Mutations in a nanobody designed against a VapC family toxin

The target, a type II toxin-antitoxin system VapC family toxin from a Rhodospirillaceae bacterium: MTFIIDASVALKWYVEEEDSETARKLLQDTSRLEAPDLIIPEVTNFVWKKWRQHEFTQVQAESTVSSIMRLFETIHSSKTLSGHALNLSLTLDHPAYDCFYLACAEIRGAILVTADMKFHDKVKSSQFGDIVSSLDDLL

The starting nanobody (VHH): QVQLQESGGGLVQAGGSLRLSCAASGSDFADYALGWYRQAPGKQREFVAISIGGVNIYAGSVKGRFTISRDNAKNTVYLQMNSLEPEDTAVYYCNVRRKKASYWGQGTQVTVSA

Computed backbone of the complex, before any changes:
Amino acid sequence: MTFIIDASVALKWYVEEEDSETARKLLQDTSRLEAPDLIIPEVTNFVWKKWRQHEFTQVQAESTVSSIMRLFETIHSSKTLSGHALNLSLTLDHPAYDCFYLACAEIRGAILVTADMKFHDKVKSSQFGDIVSSLDDLL
Amino acid sequence: QVQLQESGGGLVQAGGSLRLSCAASGSDFADYALGWYRQAPGKQREFVAISIGGVNIYAGSVKGRFTISRDNAKNTVYLQMNSLEPEDTAVYYCNVRRKKASYWGQGTQVTVSA
């Protein structure tokens, strides 16, 4: 099975917080993990914040950014996703950044896994409800 | 392909220490996510520790007692287990996540006697 992973899920791999153990189960099975390239600047900003807070060293921040790019089988170009993402954004009346992840899931015939329950619930109640999942739904 | 071999398990008295090793065979260094998990009889496999992106994370029940480390030159991950308790009795598995797949070792038995 192929999952599209958003930043809300991937960042839980690098911290110990609510649902981090569930998020790490995605790393433990044979499922294919993919993401749009938007995940790169999101992770980059996250590690910068952790460095500012003295929670990551510079080396840890650099290694995390490198690690995340190597955990995905495919990272999809925003250039190829943007038309689809805009269409979803207009259809759902929702900011485009999240819709890049959903567009990636739709084009790939995959399921988007997100820990953003506001976005999850909005998509779940729409015509796209069968391509989104929360961490709780993965068990 | 990647093959994982755990070693270092055994029988130890409560309060004792063990060091588990997991050696990866095959090609290139697989330093994406390296973890230890354990399964006691009749229980589900549970998280123990993970080393990911240079960050080490521990389950609450082992934090302060267990230390994960790695030797990238040897493709080996370690779990130093101190202050062992009978509740730590389990089969311990190492896990390596590579780009396309997760790989599991066969497990090593750790038994902590009262």

The site is largely helical, taking in target residues W13 to E16, E21 to L33 and F56 to E73. The nanobody's CDR2 lies against target Y14 and F56, its CDR3 reaches from L27 to E73, and framework residues meet E21, R24 and Q28. Both chains are numbered sequentially, without an antibody scheme. All structures and binding changes are computed predictions, not laboratory measurements. Mutations are in the nanobody, and each variant is compared with its parent, the best design up to that point.

The first variant is D31Y/S102A. D31 in CDR1 has no stable contact, while S102 in CDR3 touches target Q28 and D29 and hydrogen-bonds to the Q28 backbone. Predicted affinity stands above that of the parent, and both mutations are kept. Y31 rests on target R70, A102 still touches Q28, and nanobody G53 gains a backbone hydrogen bond with target T64. A ring against the arginine may outweigh the lost serine bond, though neither mutation is tested alone.

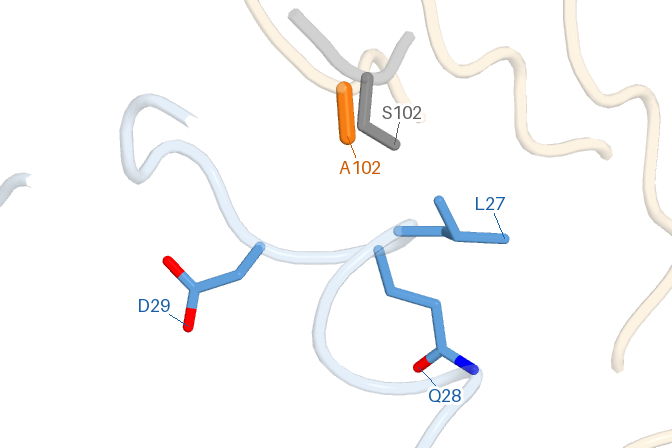
S102A beside target L27, Q28 and D29, with the old side chain gray, the new one orange and target residues blue. Throughout, dashed lines are the polar contacts of just the one model drawn; the description keeps to bonds found in a majority of the models.

A33W/R97K changes A33 in CDR1, which only grazes target L27 and L71, and R97 in CDR3, which lies against L27 and L33 and hydrogen-bonds to the backbone of L26, D29 and S31. Versus the parent, this variant is predicted to be a far weaker binder. No reliable bound structure emerges, so any explanation is tentative: tryptophan may crowd the interface, and lysine cannot reproduce arginine's spread of hydrogen bonds.

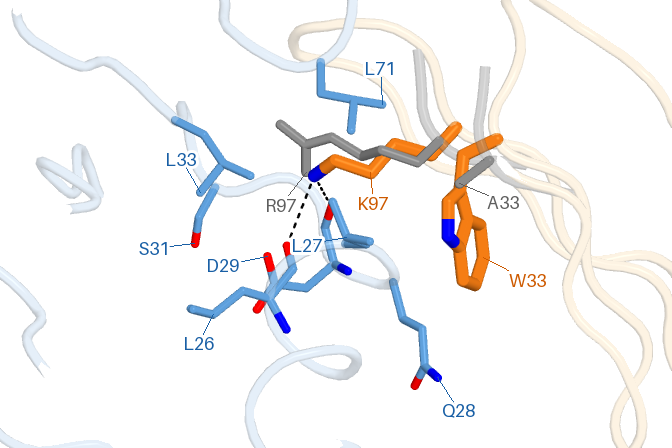
R97K and A33W with target L26, L27, D29, S31, L33 and L71.

V55A shortens a CDR2 residue that contacts target F56. Against the target, this form is modelled to perform worse than the parent. A55 only brushes target Y14 and Q60, and the G53 bond to T64 disappears. Alanine is probably too short to cover the hydrophobic F56 ring.

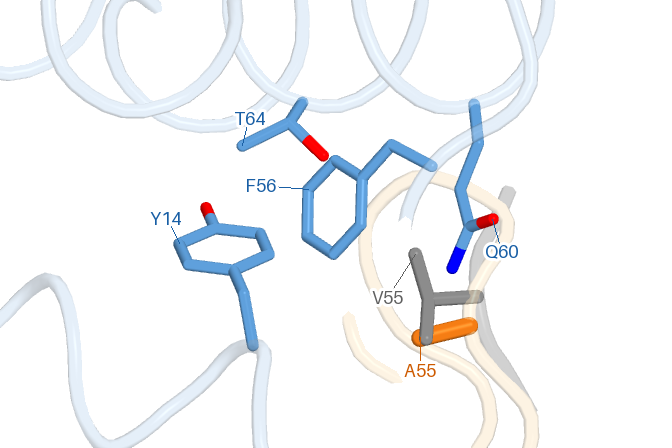
V55A with target Y14, F56, Q60 and T64.

G54A/V55F/I57F alters CDR2, where G54 skims target Q60 and S63, V55 contacts F56, and I57 lies along Y14, V15 and E16. Computed affinity exceeds the parent's, and all three mutations are carried forward. A54 meets target Q60, F55 spans Y14, F56 and Q60, and F57 adds R24 to the isoleucine's contacts. Nanobody F47 loses target R24, and I52 loses W13 and L71. Broader coverage of this aromatic patch plausibly explains the gain, which belongs to the set as a whole.

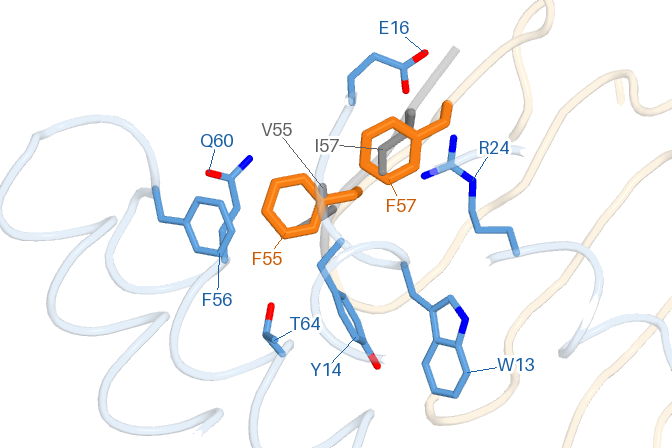
I57F and V55F with target Y14, E16, R24, F56 and Q60.

K99G removes a CDR3 side chain from a residue that touches target F72 and forms backbone-to-backbone hydrogen bonds with R70 and E73. The variant is predicted to bind about as well as the parent, which is retained. G99 keeps the R70 bond, and nanobody I52 regains target L71. The lysine side chain appears to contribute little.

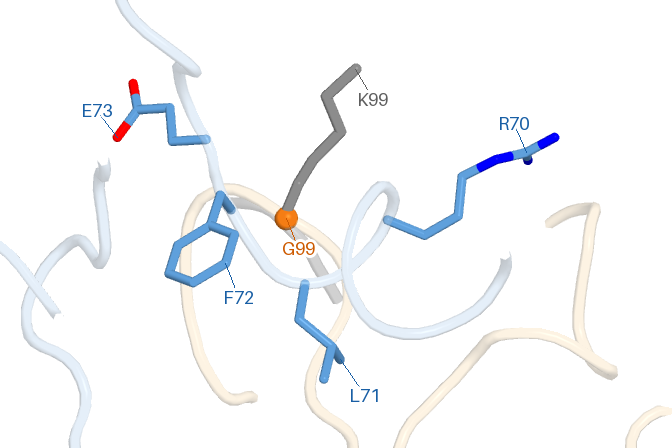
K99G with target R70, L71, F72 and E73.

In Y31D/F57W/A102H, the outgoing Y31 contacts target S66 and R70, F57 covers Y14 to E16 and R24, and A102 touches Q28. This form is expected to perform worse than the parent. New polar contacts do appear: D31 bonds to target S66 and forms a salt bridge with R70, W57 bonds to the W13 backbone, and H102 to the D29 backbone. However, nanobody F47, I50 and N95 lose target E21, R24 and Q28, respectively. The bulkier residues may displace the framework side of the interface.

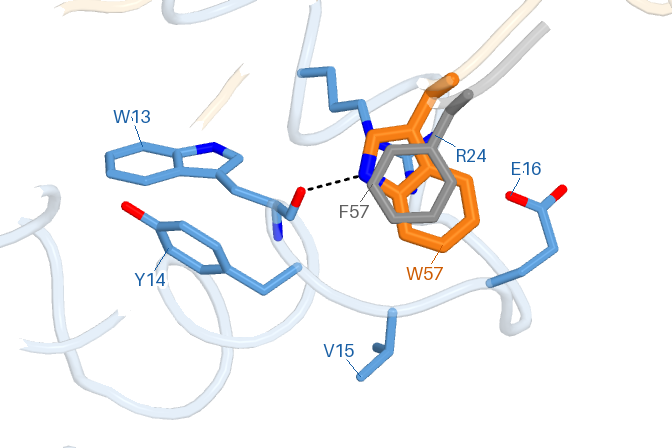
F57W with target W13, Y14, V15, E16 and R24.

A33W is next tested alone, replacing the alanine that sits loosely by target L27 and L71. Predicted affinity falls below the parent's. W33 contacts L27, but nanobody K99 loses its backbone bond with target E73, suggesting that the large ring nudges CDR3 out of place. The drop is milder than with A33W/R97K, hinting that R97K also did harm, although the parents differ.

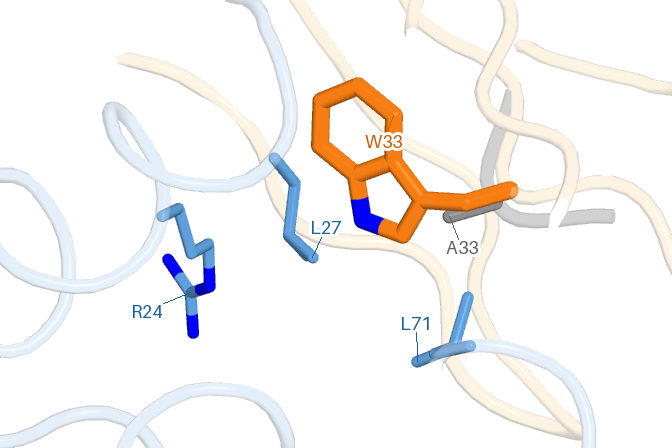
A33W with target R24, L27 and L71.

K99L/K100Y replaces K99, with its backbone bonds to target R70 and E73, and K100, which has only glancing contact with S31, R32 and E73. Versus the parent, this is probably the weaker binder. Y100 rests on E73, but L99 loses the backbone bonds and only skirts R70 to E73. That loss may be responsible, as may the removal of positive charge near the glutamate.

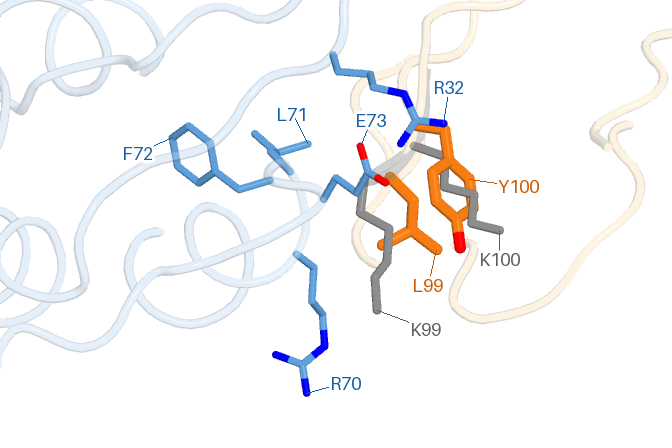
K99L and K100Y with target R32, R70, F72 and E73.

Y31N/I52L/F57N changes Y31 on target S66 and R70, I52 in CDR2 on Y14, and F57 on Y14 to E16 and R24. In the prediction, this form performs worse than the parent. N31 hydrogen-bonds to target S66 and L52 reaches W13 and L71 as well as Y14, but N57 is left with just a bond to the Y14 backbone. Small polar residues seem a poor exchange for the surface the rings covered.

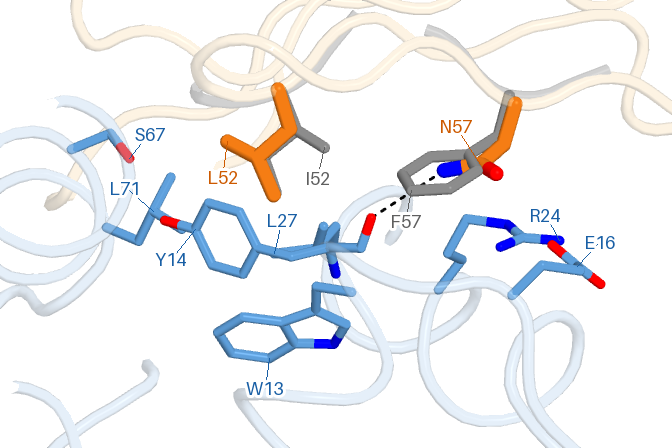
F57N and I52L with target W13, Y14, E16, R24 and L71.

F55V/K99R/A102S restores two starting residues and swaps lysine for arginine. In the parent, F55 spans target Y14, F56 and Q60, K99 bonds to R70 and E73, and A102 touches Q28. Modelled affinity stands below the parent's. S102 recovers its bond to the Q28 backbone, but V55 retains only Q60, and R99 loses the R70 bond while placing its charge near that arginine. Reduced aromatic contact and charge repulsion are both plausible causes.

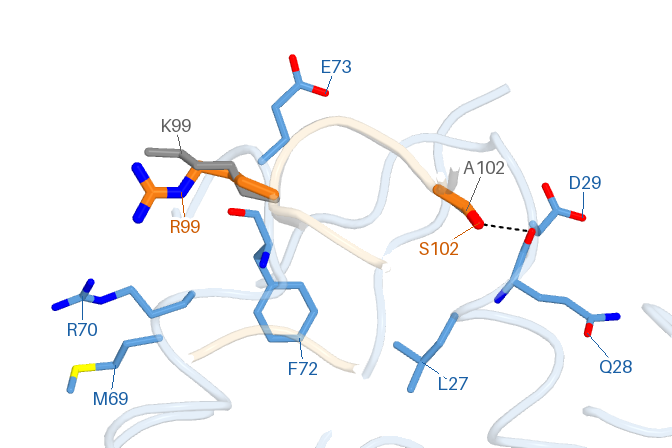
K99R and A102S with target Q28, D29, R70, F72 and E73.

G53T adds a side chain to CDR2 where glycine lies just clear of target Y14, S63 and S67. The variant is predicted to be the weaker binder. T53 hydrogen-bonds to target S63, nanobody A54 bonds to Q60 through its backbone, and nanobody D28 forms a salt bridge with R70. These gains do not explain the result; the loop may need glycine's flexibility or small size.

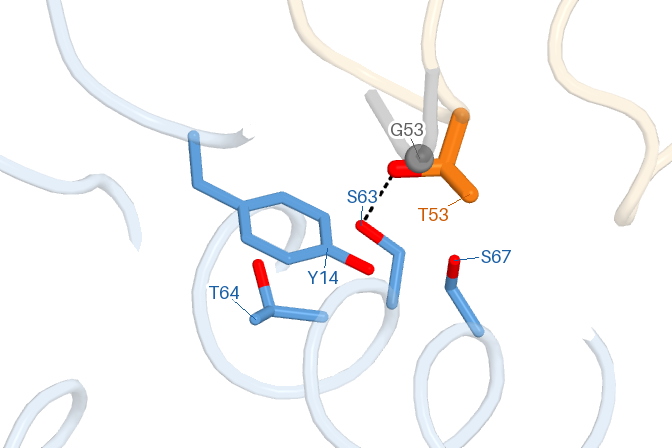
G53T with target Y14, S63, T64 and S67.

A54Q/A102Y enlarges the alanines that touch target Q60 and Q28, respectively. This form is computed to perform worse than the parent. Q54 contacts target V59 and Q60 and makes a backbone hydrogen bond to S63. Y102 sits on D29 and T30 instead of Q28, which nanobody N95 also loses. As with H102, a ring here may draw the nanobody off Q28.

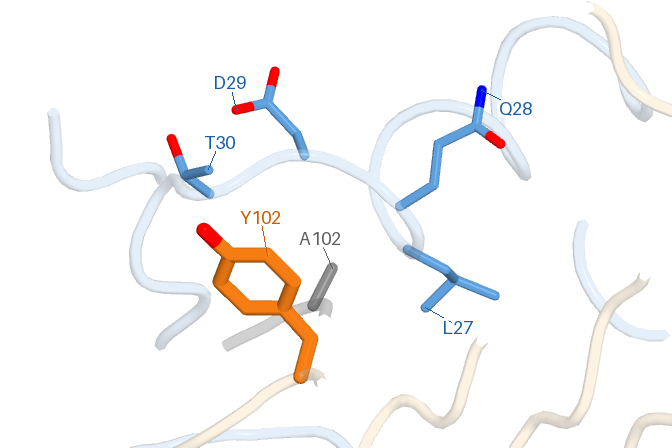
A102Y with target L27, Q28, D29 and T30.

Y31F/G53H/A102T changes Y31 on target S66 and R70, G53 near Y14, S63 and S67, and A102 on Q28. Predicted affinity stands far below the parent's. F31 keeps R70, T102 bonds to the target backbone at L27 and D29, and H53 bonds to Y14 while pressing against S67 and L71. The contacts show no obvious defect, but given G53T, a bulky residue at 53 is the leading suspect.

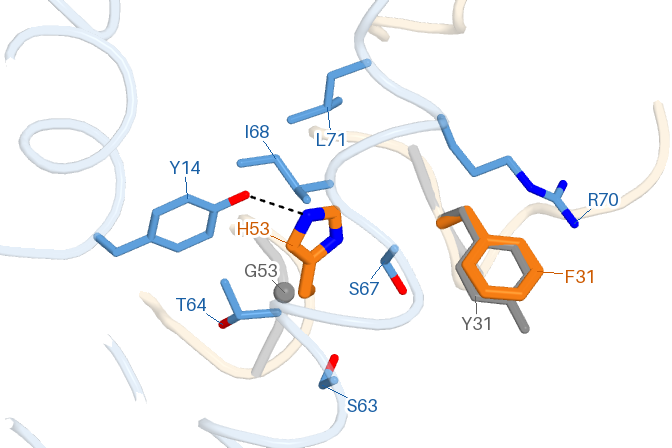
G53H and Y31F with target Y14, S63, S67, R70 and L71.

R98S replaces a CDR3 arginine that makes only slight contact with target R70 and L71. Versus the parent, the variant is predicted to be the stronger binder, and it becomes the new parent. S98 is just as loosely engaged, and nanobody N95 loses target Q28, so direct contacts do not account for the gain. Removing a positive charge near R70 may relieve repulsion.

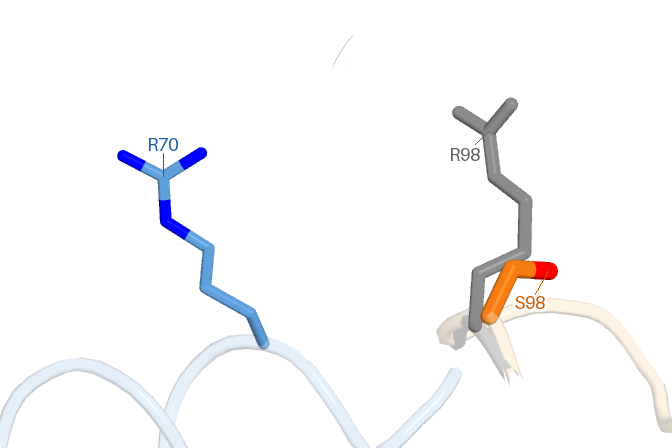
R98S with target R70.

R97F replaces the arginine that lies on target L27 and L33 and bonds to the backbone of D29 and S31. This form is expected to perform worse than the parent. F97 keeps both leucines and adds L71, and nanobody W104 bonds to the target Q28 backbone, but the arginine's hydrogen bonds are gone. Extra hydrophobic contact apparently cannot replace them.

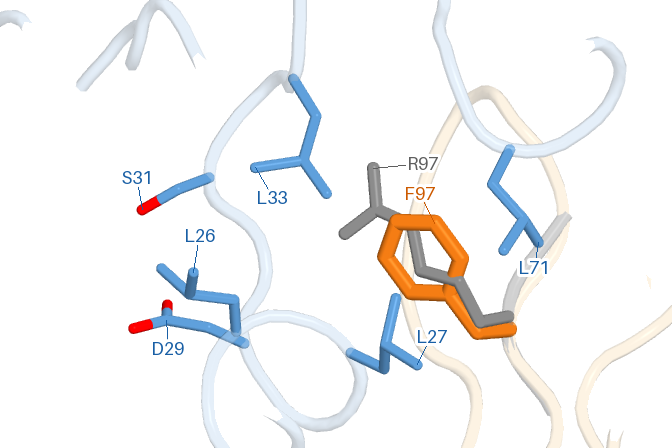
R97F with target L27, D29, S31, L33 and L71.

D28E/Y31F alters two CDR1 residues that engage target R70, D28 by a salt bridge and Y31 by its ring. Predicted affinity is about level with that of the parent, which is retained. E28 largely lets go of R70, while F31 contacts both S66 and R70. Neither the salt bridge nor the tyrosine hydroxyl seems essential, although opposing effects could cancel.

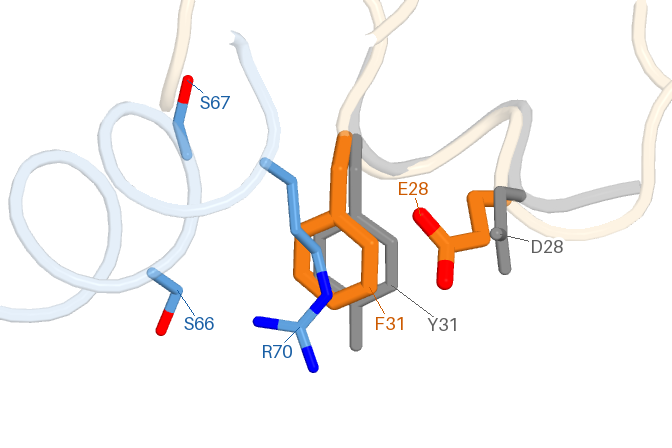
Y31F and D28E with target S66, S67 and R70.

The best design overall is D31Y/G54A/V55F/I57F/R98S/S102A. It is predicted to bind far better than the starting nanobody, with a confidently modelled interface.

Its sequence: QVQLQESGGGLVQAGGSLRLSCAASGSDFAYYALGWYRQAPGKQREFVAISIGAFNFYAGSVKGRFTISRDNAKNTVYLQMNSLEPEDTAVYYCNVRSKKAAYWGQGTQVTVSA

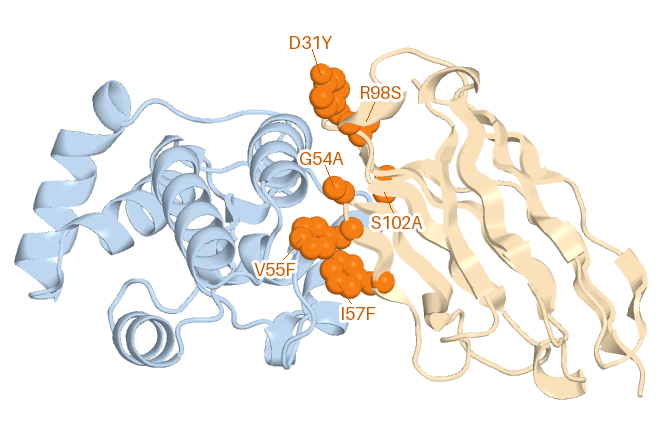
The final complex, with the target pale blue, the nanobody pale orange and side chains that differ from the start as orange spheres.

For this target, the predictions favor phenylalanines at nanobody positions 55 and 57, covering the surface around target Y14, F56 and R24, and an aromatic ring at 31 against R70. They favor arginine at 97, which combines contact with target L27 and L33 with hydrogen bonds to the D29 and S31 backbone. Position 99 seems to serve mainly through its backbone, while nanobody Y37, A102 and W104 hold target Q28. Small residues suit the remaining positions: alanine at 33, glycine at 53, serine at 98 and, on evidence from combined mutations only, alanine at 54 and 102. The predictions disfavor bulk at 33, 53 and 102, shrinking 55 or 57, and probably arginine at 98 or 99 near target R70. Added hydrogen bonds are not by themselves a sign of better predicted binding.